Engineer: The target is a Bradyrhizobium (S)-ureidoglycine aminohydrolase cupin domain-containing protein: MTPVVLKAPVNLPSDSLDSISPVSRPVGEPVSIMRSKVAFHSATDETNVGVWECSPGRWLRQVAEAEFCTFLSGRCTFTPDGGPAVVLEAGDSIYFHANTNGEWNVIEPLRKAYVILPGARSRV

The starting antibody Fv is: VH: EVQLQQSGADLVKPGASVKLSCTASGFRYTNIIEHWVKQRPEQGLEWIGRIFRVSGVTKYDPKFQGKATITTDTSSNTAYLQLSSLTSEDTAVYYCASSFWHDIKGFLYWGQGTSVTVSS VL: DIQMTQSPASLSASVGETVTITCRASGNINGGIAWYQQKQGKSPQLLVYSADYLYDGVPSRFSGSGSGTQYSLKINSLQPEDFGSYYCQHYGSSATTFGGGTKLEIK

A model of the two together, with the target as the first chain:
């Protein structure tokens, strides 16, 4: 099995991130637009690796899967439900446990390299 | 304006196969998940499965494993549902529907439905 | 594998009344639920997602609520155009399950 390599993902042109959508639960304006490019998506366990970018705005995160990511550029806060805001910028990494909900506040256009880990811990 | 246009009605024999199509137009967003949903006459909605348009990765409800095959053709923005070994239980309307990856908000867009009738 | 139990199966109400439809999930779905309206002979239409987030263009008399395993759709001041079938749906990126549906008849 060949390793998956992200070569200098900070340098990818934004228009090469061609999987584009608005956020589903914006808080006020502007409404953030997400862009992404998938480098790997496992047919076996749905592990998803890629590059993601988000324009400025506030929005509510509701994602079942665990995620690890490293920020490549930009600046934001993430305020987990029931917890204090965490400031994130280029060079920082964050691990989201499965079912981590909270609010993004994207202040400067944000880019991250990510892996989404579909949870064996998501149980009925 | 976003539209999902489905193929026309089919009348088929038991034991045969059918391949339904769903062509997307007007999308400004490319992180689309295409779903297929079955509705038998006067019955509820049953999720069959889905495909991630950008990666081709599929998942099926266990009830449809071996019955349904979902594929996509990215050059034509078309998803397909193939149903094999048809029986009267497969007589239904089949919908395609779209959701978005990374920030899912239910099924925003639905096709008009394709009626499949398996002759008795 | 999440099962969605929707109730009631059918409901009759007058214009101006408030009705509530419920869904119980077989496990915690953490607000990953949507609600749809389906008119006779038409495709389903999204009303609410993320348990309580109203989809654009849907009248404000519709509202969703709930958490954990228990969720509801409420229709205030019922209008003649609200008759039809209603479905809840548990969704995620991996799999989805619909509730059994509720047929709403306007008296």

Analyst: Every structure and binding outcome discussed here is computed, not measured.

Engineer: Numbering each chain sequentially, with H: for heavy, L: for light and no prefix for the target, what does H:K105→Y + L:S93→R do?

Analyst: H:K105 rests against S24, while L:S93 only grazes E46 and E65. The pair is predicted to leave binding about unchanged, so the starting design remains our baseline. The tyrosine hydrogen-bonds to the P22 and S24 backbones and the arginine meets E65, but the added contacts bring no evident benefit.

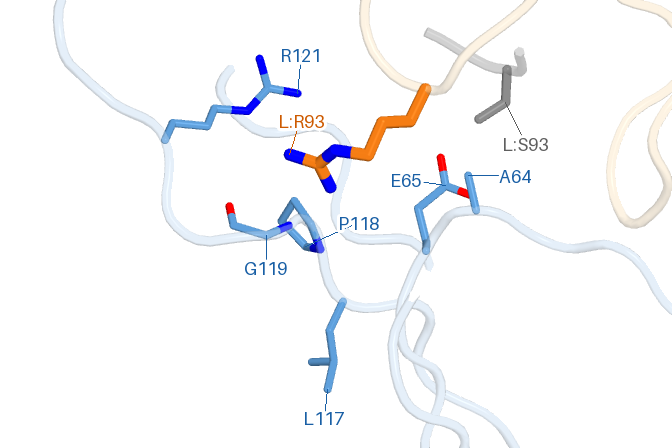
L:S93→R near A64, E65 and R121, with the old side chain gray, the new one orange and target residues blue. Here and below, any dashes link polar atoms that lie close in one sampled model; the text counts only contacts that most of the models share.

Engineer: What about L:S50→T in CDR-L2?

Analyst: The serine touches R25 and hydrogen-bonds to Q62. Threonine is predicted to be tolerated, without gain, and is not kept. It still touches R25, but Q62 loses its bonds to this position and L:G31, suggesting neither is essential.

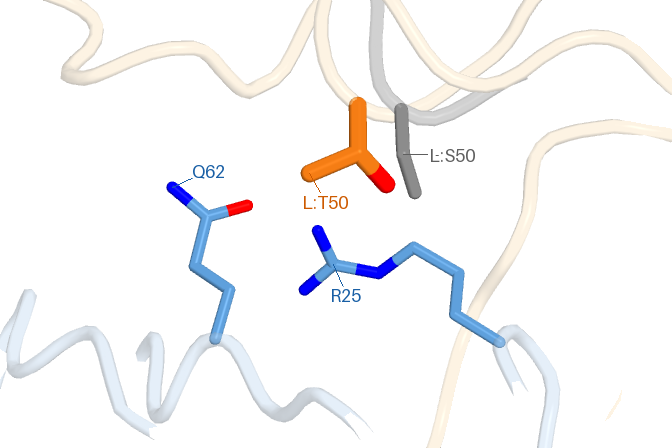
L:S50→T beside R25 and Q62.

Engineer: And L:G32→F in CDR-L1?

Analyst: The glycine hardly reaches Q62. This variant is predicted to bind more tightly and becomes the baseline. Phenylalanine lies against Q62, V63, A64 and N99, while several hydrogen bonds rearrange elsewhere. Its ring probably covers loop surface that glycine leaves bare.

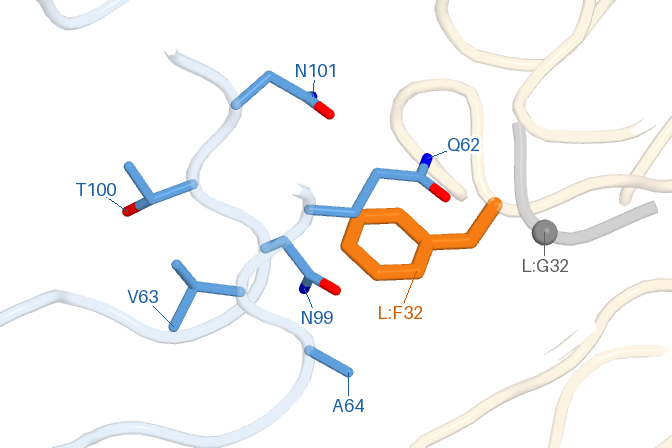
L:G32→F among Q62, V63, A64 and N99.

Engineer: From there, how does H:I104→L + L:F32→H fare?

Analyst: H:I104 just brushes S24, and L:F32 has the loop contacts I described. The calculation strongly disfavors the pair, so both residues stay. Leucine remains peripheral, histidine loses N99, and L:Y91 parts from Q62. A smaller, more polar ring may suit this patch poorly, though neither substitution is isolated.

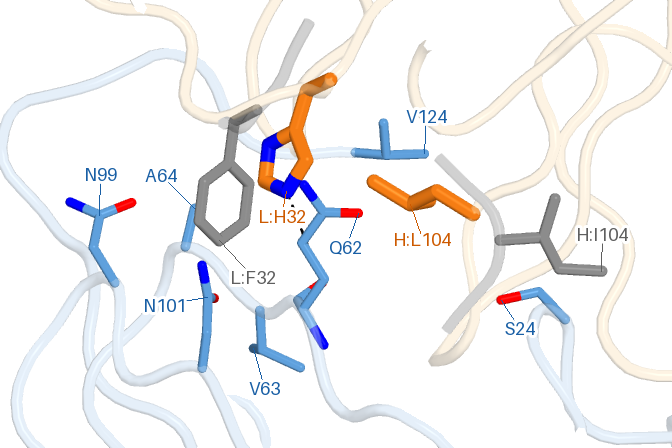
L:F32→H + H:I104→L with S24, Q62, V63, A64 and N99.

Engineer: What happens with H:K105→R + L:G92→Y?

Analyst: Neither old residue holds a steady target contact in this baseline. Together the substitutions are predicted to boost binding, and both carry forward. Arginine bonds to the P22 backbone and touches S24, while tyrosine sits against A64 and N99, hydrogen-bonding to the latter. H:H102 also gains bonds to S36 and N48. Either substitution, or both, could be responsible.

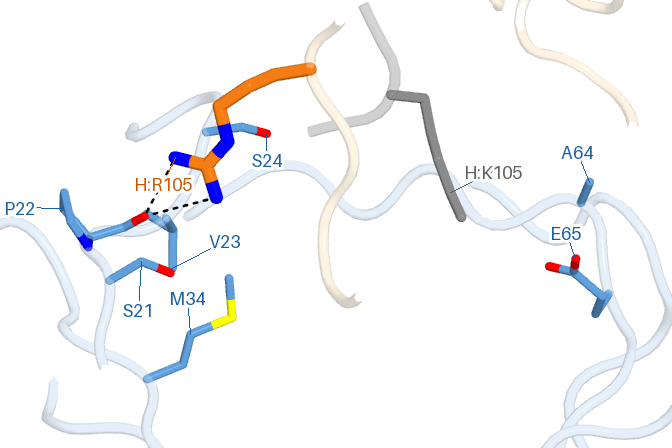
H:K105→R near P22, V23 and S24.

Engineer: How about H:H102→F in CDR-H3?

Analyst: That removes the histidine's bonds to S36 and N48. Predicted binding stays about level, and the baseline stands. Phenylalanine nestles against S36 and Y114, so packing may compensate for the missing bonds.

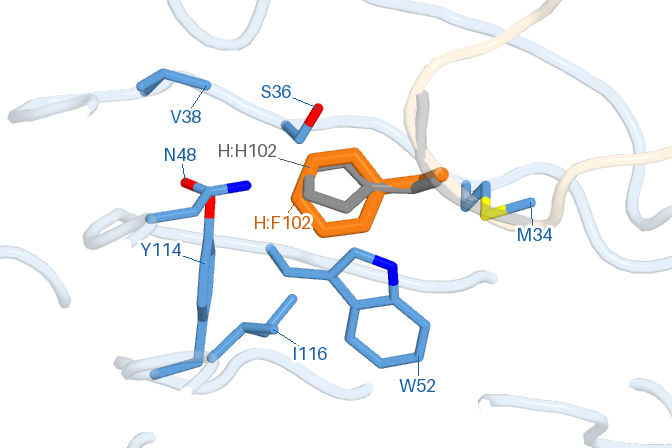
H:H102→F among S36, N48 and Y114.

Engineer: What does H:R28→T + L:N30→H do?

Analyst: H:R28 has no lasting target contact, whereas L:N30 hydrogen-bonds to N99 and, through its backbone, to Q62. The pair is expected neither to help nor to hurt, and is set aside. Threonine also stays unengaged, while histidine leans on N99, perhaps offsetting the lost bonds.

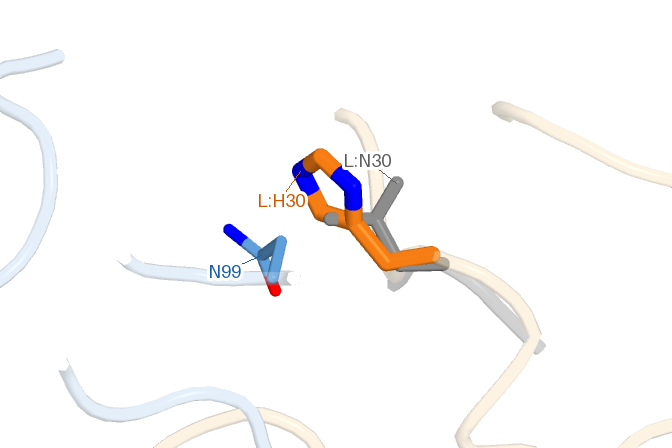
L:N30→H beside N99 in the paired variant.

Engineer: And L:N30→H alone?

Analyst: Starting from the same bonds to Q62 and N99, the calculation again shows no real preference, so asparagine stays. Here histidine keeps the backbone bond to Q62 and rests on N99. Apparently either packing or hydrogen bonding serves against N99.

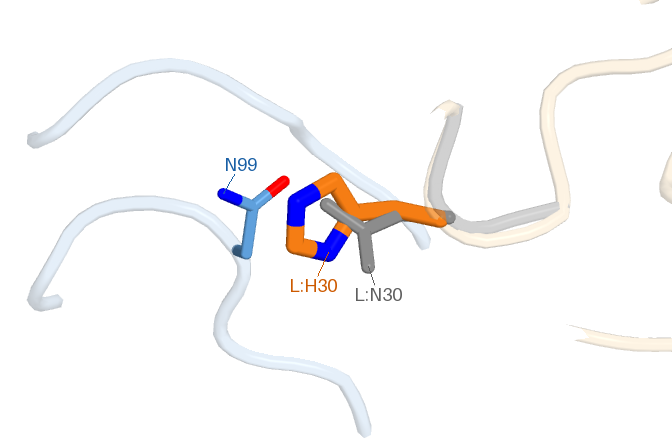
The single substitution L:N30→H beside N99.

Engineer: What follows from H:D103→T?

Analyst: This CDR-H3 aspartate hydrogen-bonds to both the backbone and side chain of S24, and touches M34 and W59. The variant is predicted to bind more weakly and is dropped. Threonine bonds to the P22 backbone instead and contacts V23 and M34, while H:F100, H:H102 and H:R105 each lose a contact. The carboxylate's double hold on S24 probably helps position the whole loop.

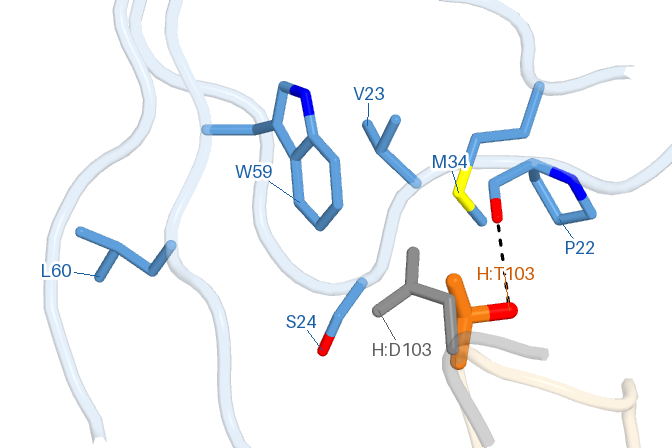
H:D103→T with P22, V23, S24, M34 and W59.

Engineer: How does L:S94→V in CDR-L3 compare?

Analyst: The serine skims E46. Valine is predicted to be tolerated but no better, leaving the baseline alone. It makes fuller contact with E46, while L:N30 loses its bond to N99. A nonpolar group may gain little beside a carboxylate.

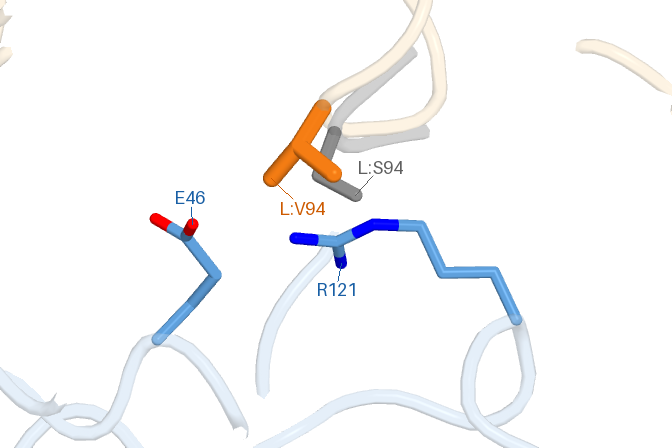
L:S94→V near E46 and R121.

Engineer: What about H:W101→L + L:Y92→W?

Analyst: H:W101 lies against V38, H41 and N48, and L:Y92 engages A64 and N99. Expected binding is much the same, so neither substitution is adopted. The antibody shifts on the target, leaving leucine scarcely in contact, while the new tryptophan meets A64, N99 and R121, with a backbone bond to R121. H:H102 exchanges its hydrogen bonds for packing on M34 and Y114. Gains and losses may cancel.

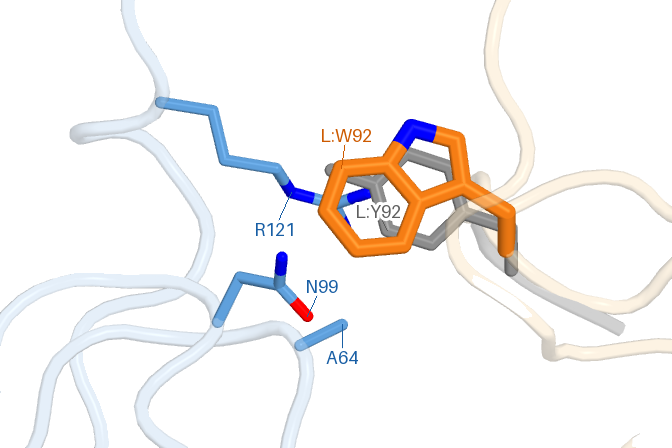
L:Y92→W with A64, N99 and R121.

Engineer: And L:F32→Y?

Analyst: In this baseline, phenylalanine covers Q62, V63 and A64. Adding the hydroxyl is expected to hurt, so phenylalanine remains. Tyrosine keeps that packing and even bonds to the V63 and A64 backbones, but H:H102 loses its S36 bond and H:D103 its W59 contact. Accommodating a polar group here may cost more than the new bonds return.

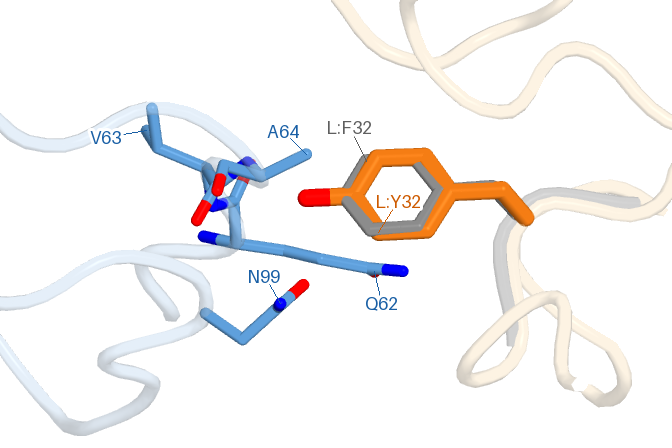
L:F32→Y beside Q62, V63, A64 and N99.

Engineer: What does H:F100→D do?

Analyst: This CDR-H3 ring rests on S21. The substitution is predicted to diminish binding and is not retained. Aspartate hydrogen-bonds to S21, but H:H102 loses N48 and H:D103 loses W59. One bond probably cannot repay losing the ring and partly stripping water from a charge.

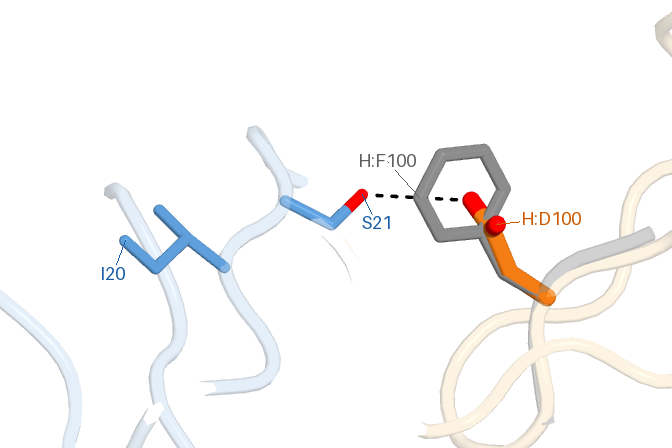
H:F100→D near I20 and S21.

Engineer: How does H:N31→H + H:R50→H fare?

Analyst: H:N31 touches S19, and H:R50 forms a salt bridge with E46. The pair is predicted to be roughly neutral, so the baseline holds. H:H31 hydrogen-bonds to S19 and reaches I20, whereas H:H50 finds no steady partner. Either the salt bridge matters little or the new contacts compensate.

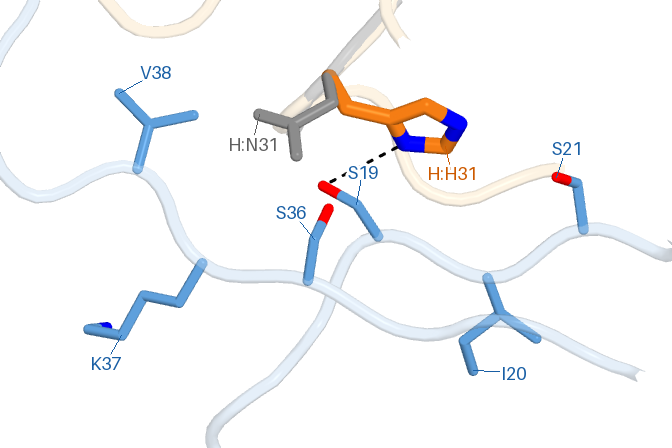
H:N31→H near S19, I20 and S21.

Engineer: And H:F52→V in CDR-H2?

Analyst: The phenylalanine sits against target H41. Valine is neither favored nor disfavored by the calculation, and is not taken up. It still reaches H41, suggesting that a smaller nonpolar side chain suffices.

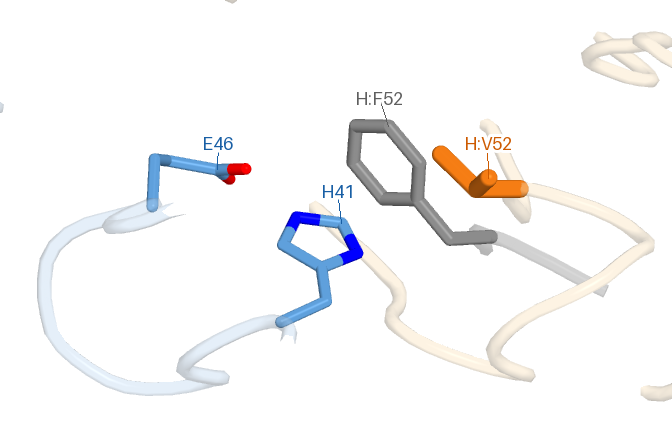
H:F52→V with target H41 and E46.

Engineer: Which design comes out best overall?

Analyst: The one carrying L:G32→F + H:K105→R + L:G92→Y, which has a confidently modelled interface and is predicted to bind much more tightly than the start: VH: EVQLQQSGADLVKPGASVKLSCTASGFRYTNIIEHWVKQRPEQGLEWIGRIFRVSGVTKYDPKFQGKATITTDTSSNTAYLQLSSLTSEDTAVYYCASSFWHDIRGFLYWGQGTSVTVSS VL: DIQMTQSPASLSASVGETVTITCRASGNINGFIAWYQQKQGKSPQLLVYSADYLYDGVPSRFSGSGSGTQYSLKINSLQPEDFGSYYCQHYYSSATTFGGGTKLEIK

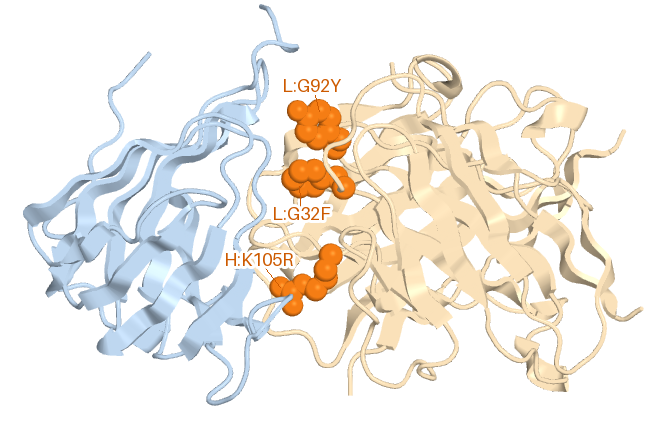
The final complex, with the target pale blue, the binder pale orange and the substituted side chains as orange spheres.

Engineer: So what does this target want from a binder?

Analyst: The predictions favor covering the loop surface at Q62, V63, A64 and N99, with phenylalanine at light-chain position 32. They also favor L:Y92 beside it together with H:R105 at the P22 backbone, though only their joint effect is known. In CDR-H3, they prefer the H:D103 carboxylate bonded to S24 and the H:F100 ring on S21.

There is more latitude at L:N30, L:S50, L:S94, H:F52 and H:H102, where the single substitutions change little. The calculations argue against tyrosine, and possibly histidine, in place of L:F32, threonine in place of H:D103, and aspartate in place of H:F100. Above all, they discourage adding a hydrogen bond at the expense of the surrounding fit.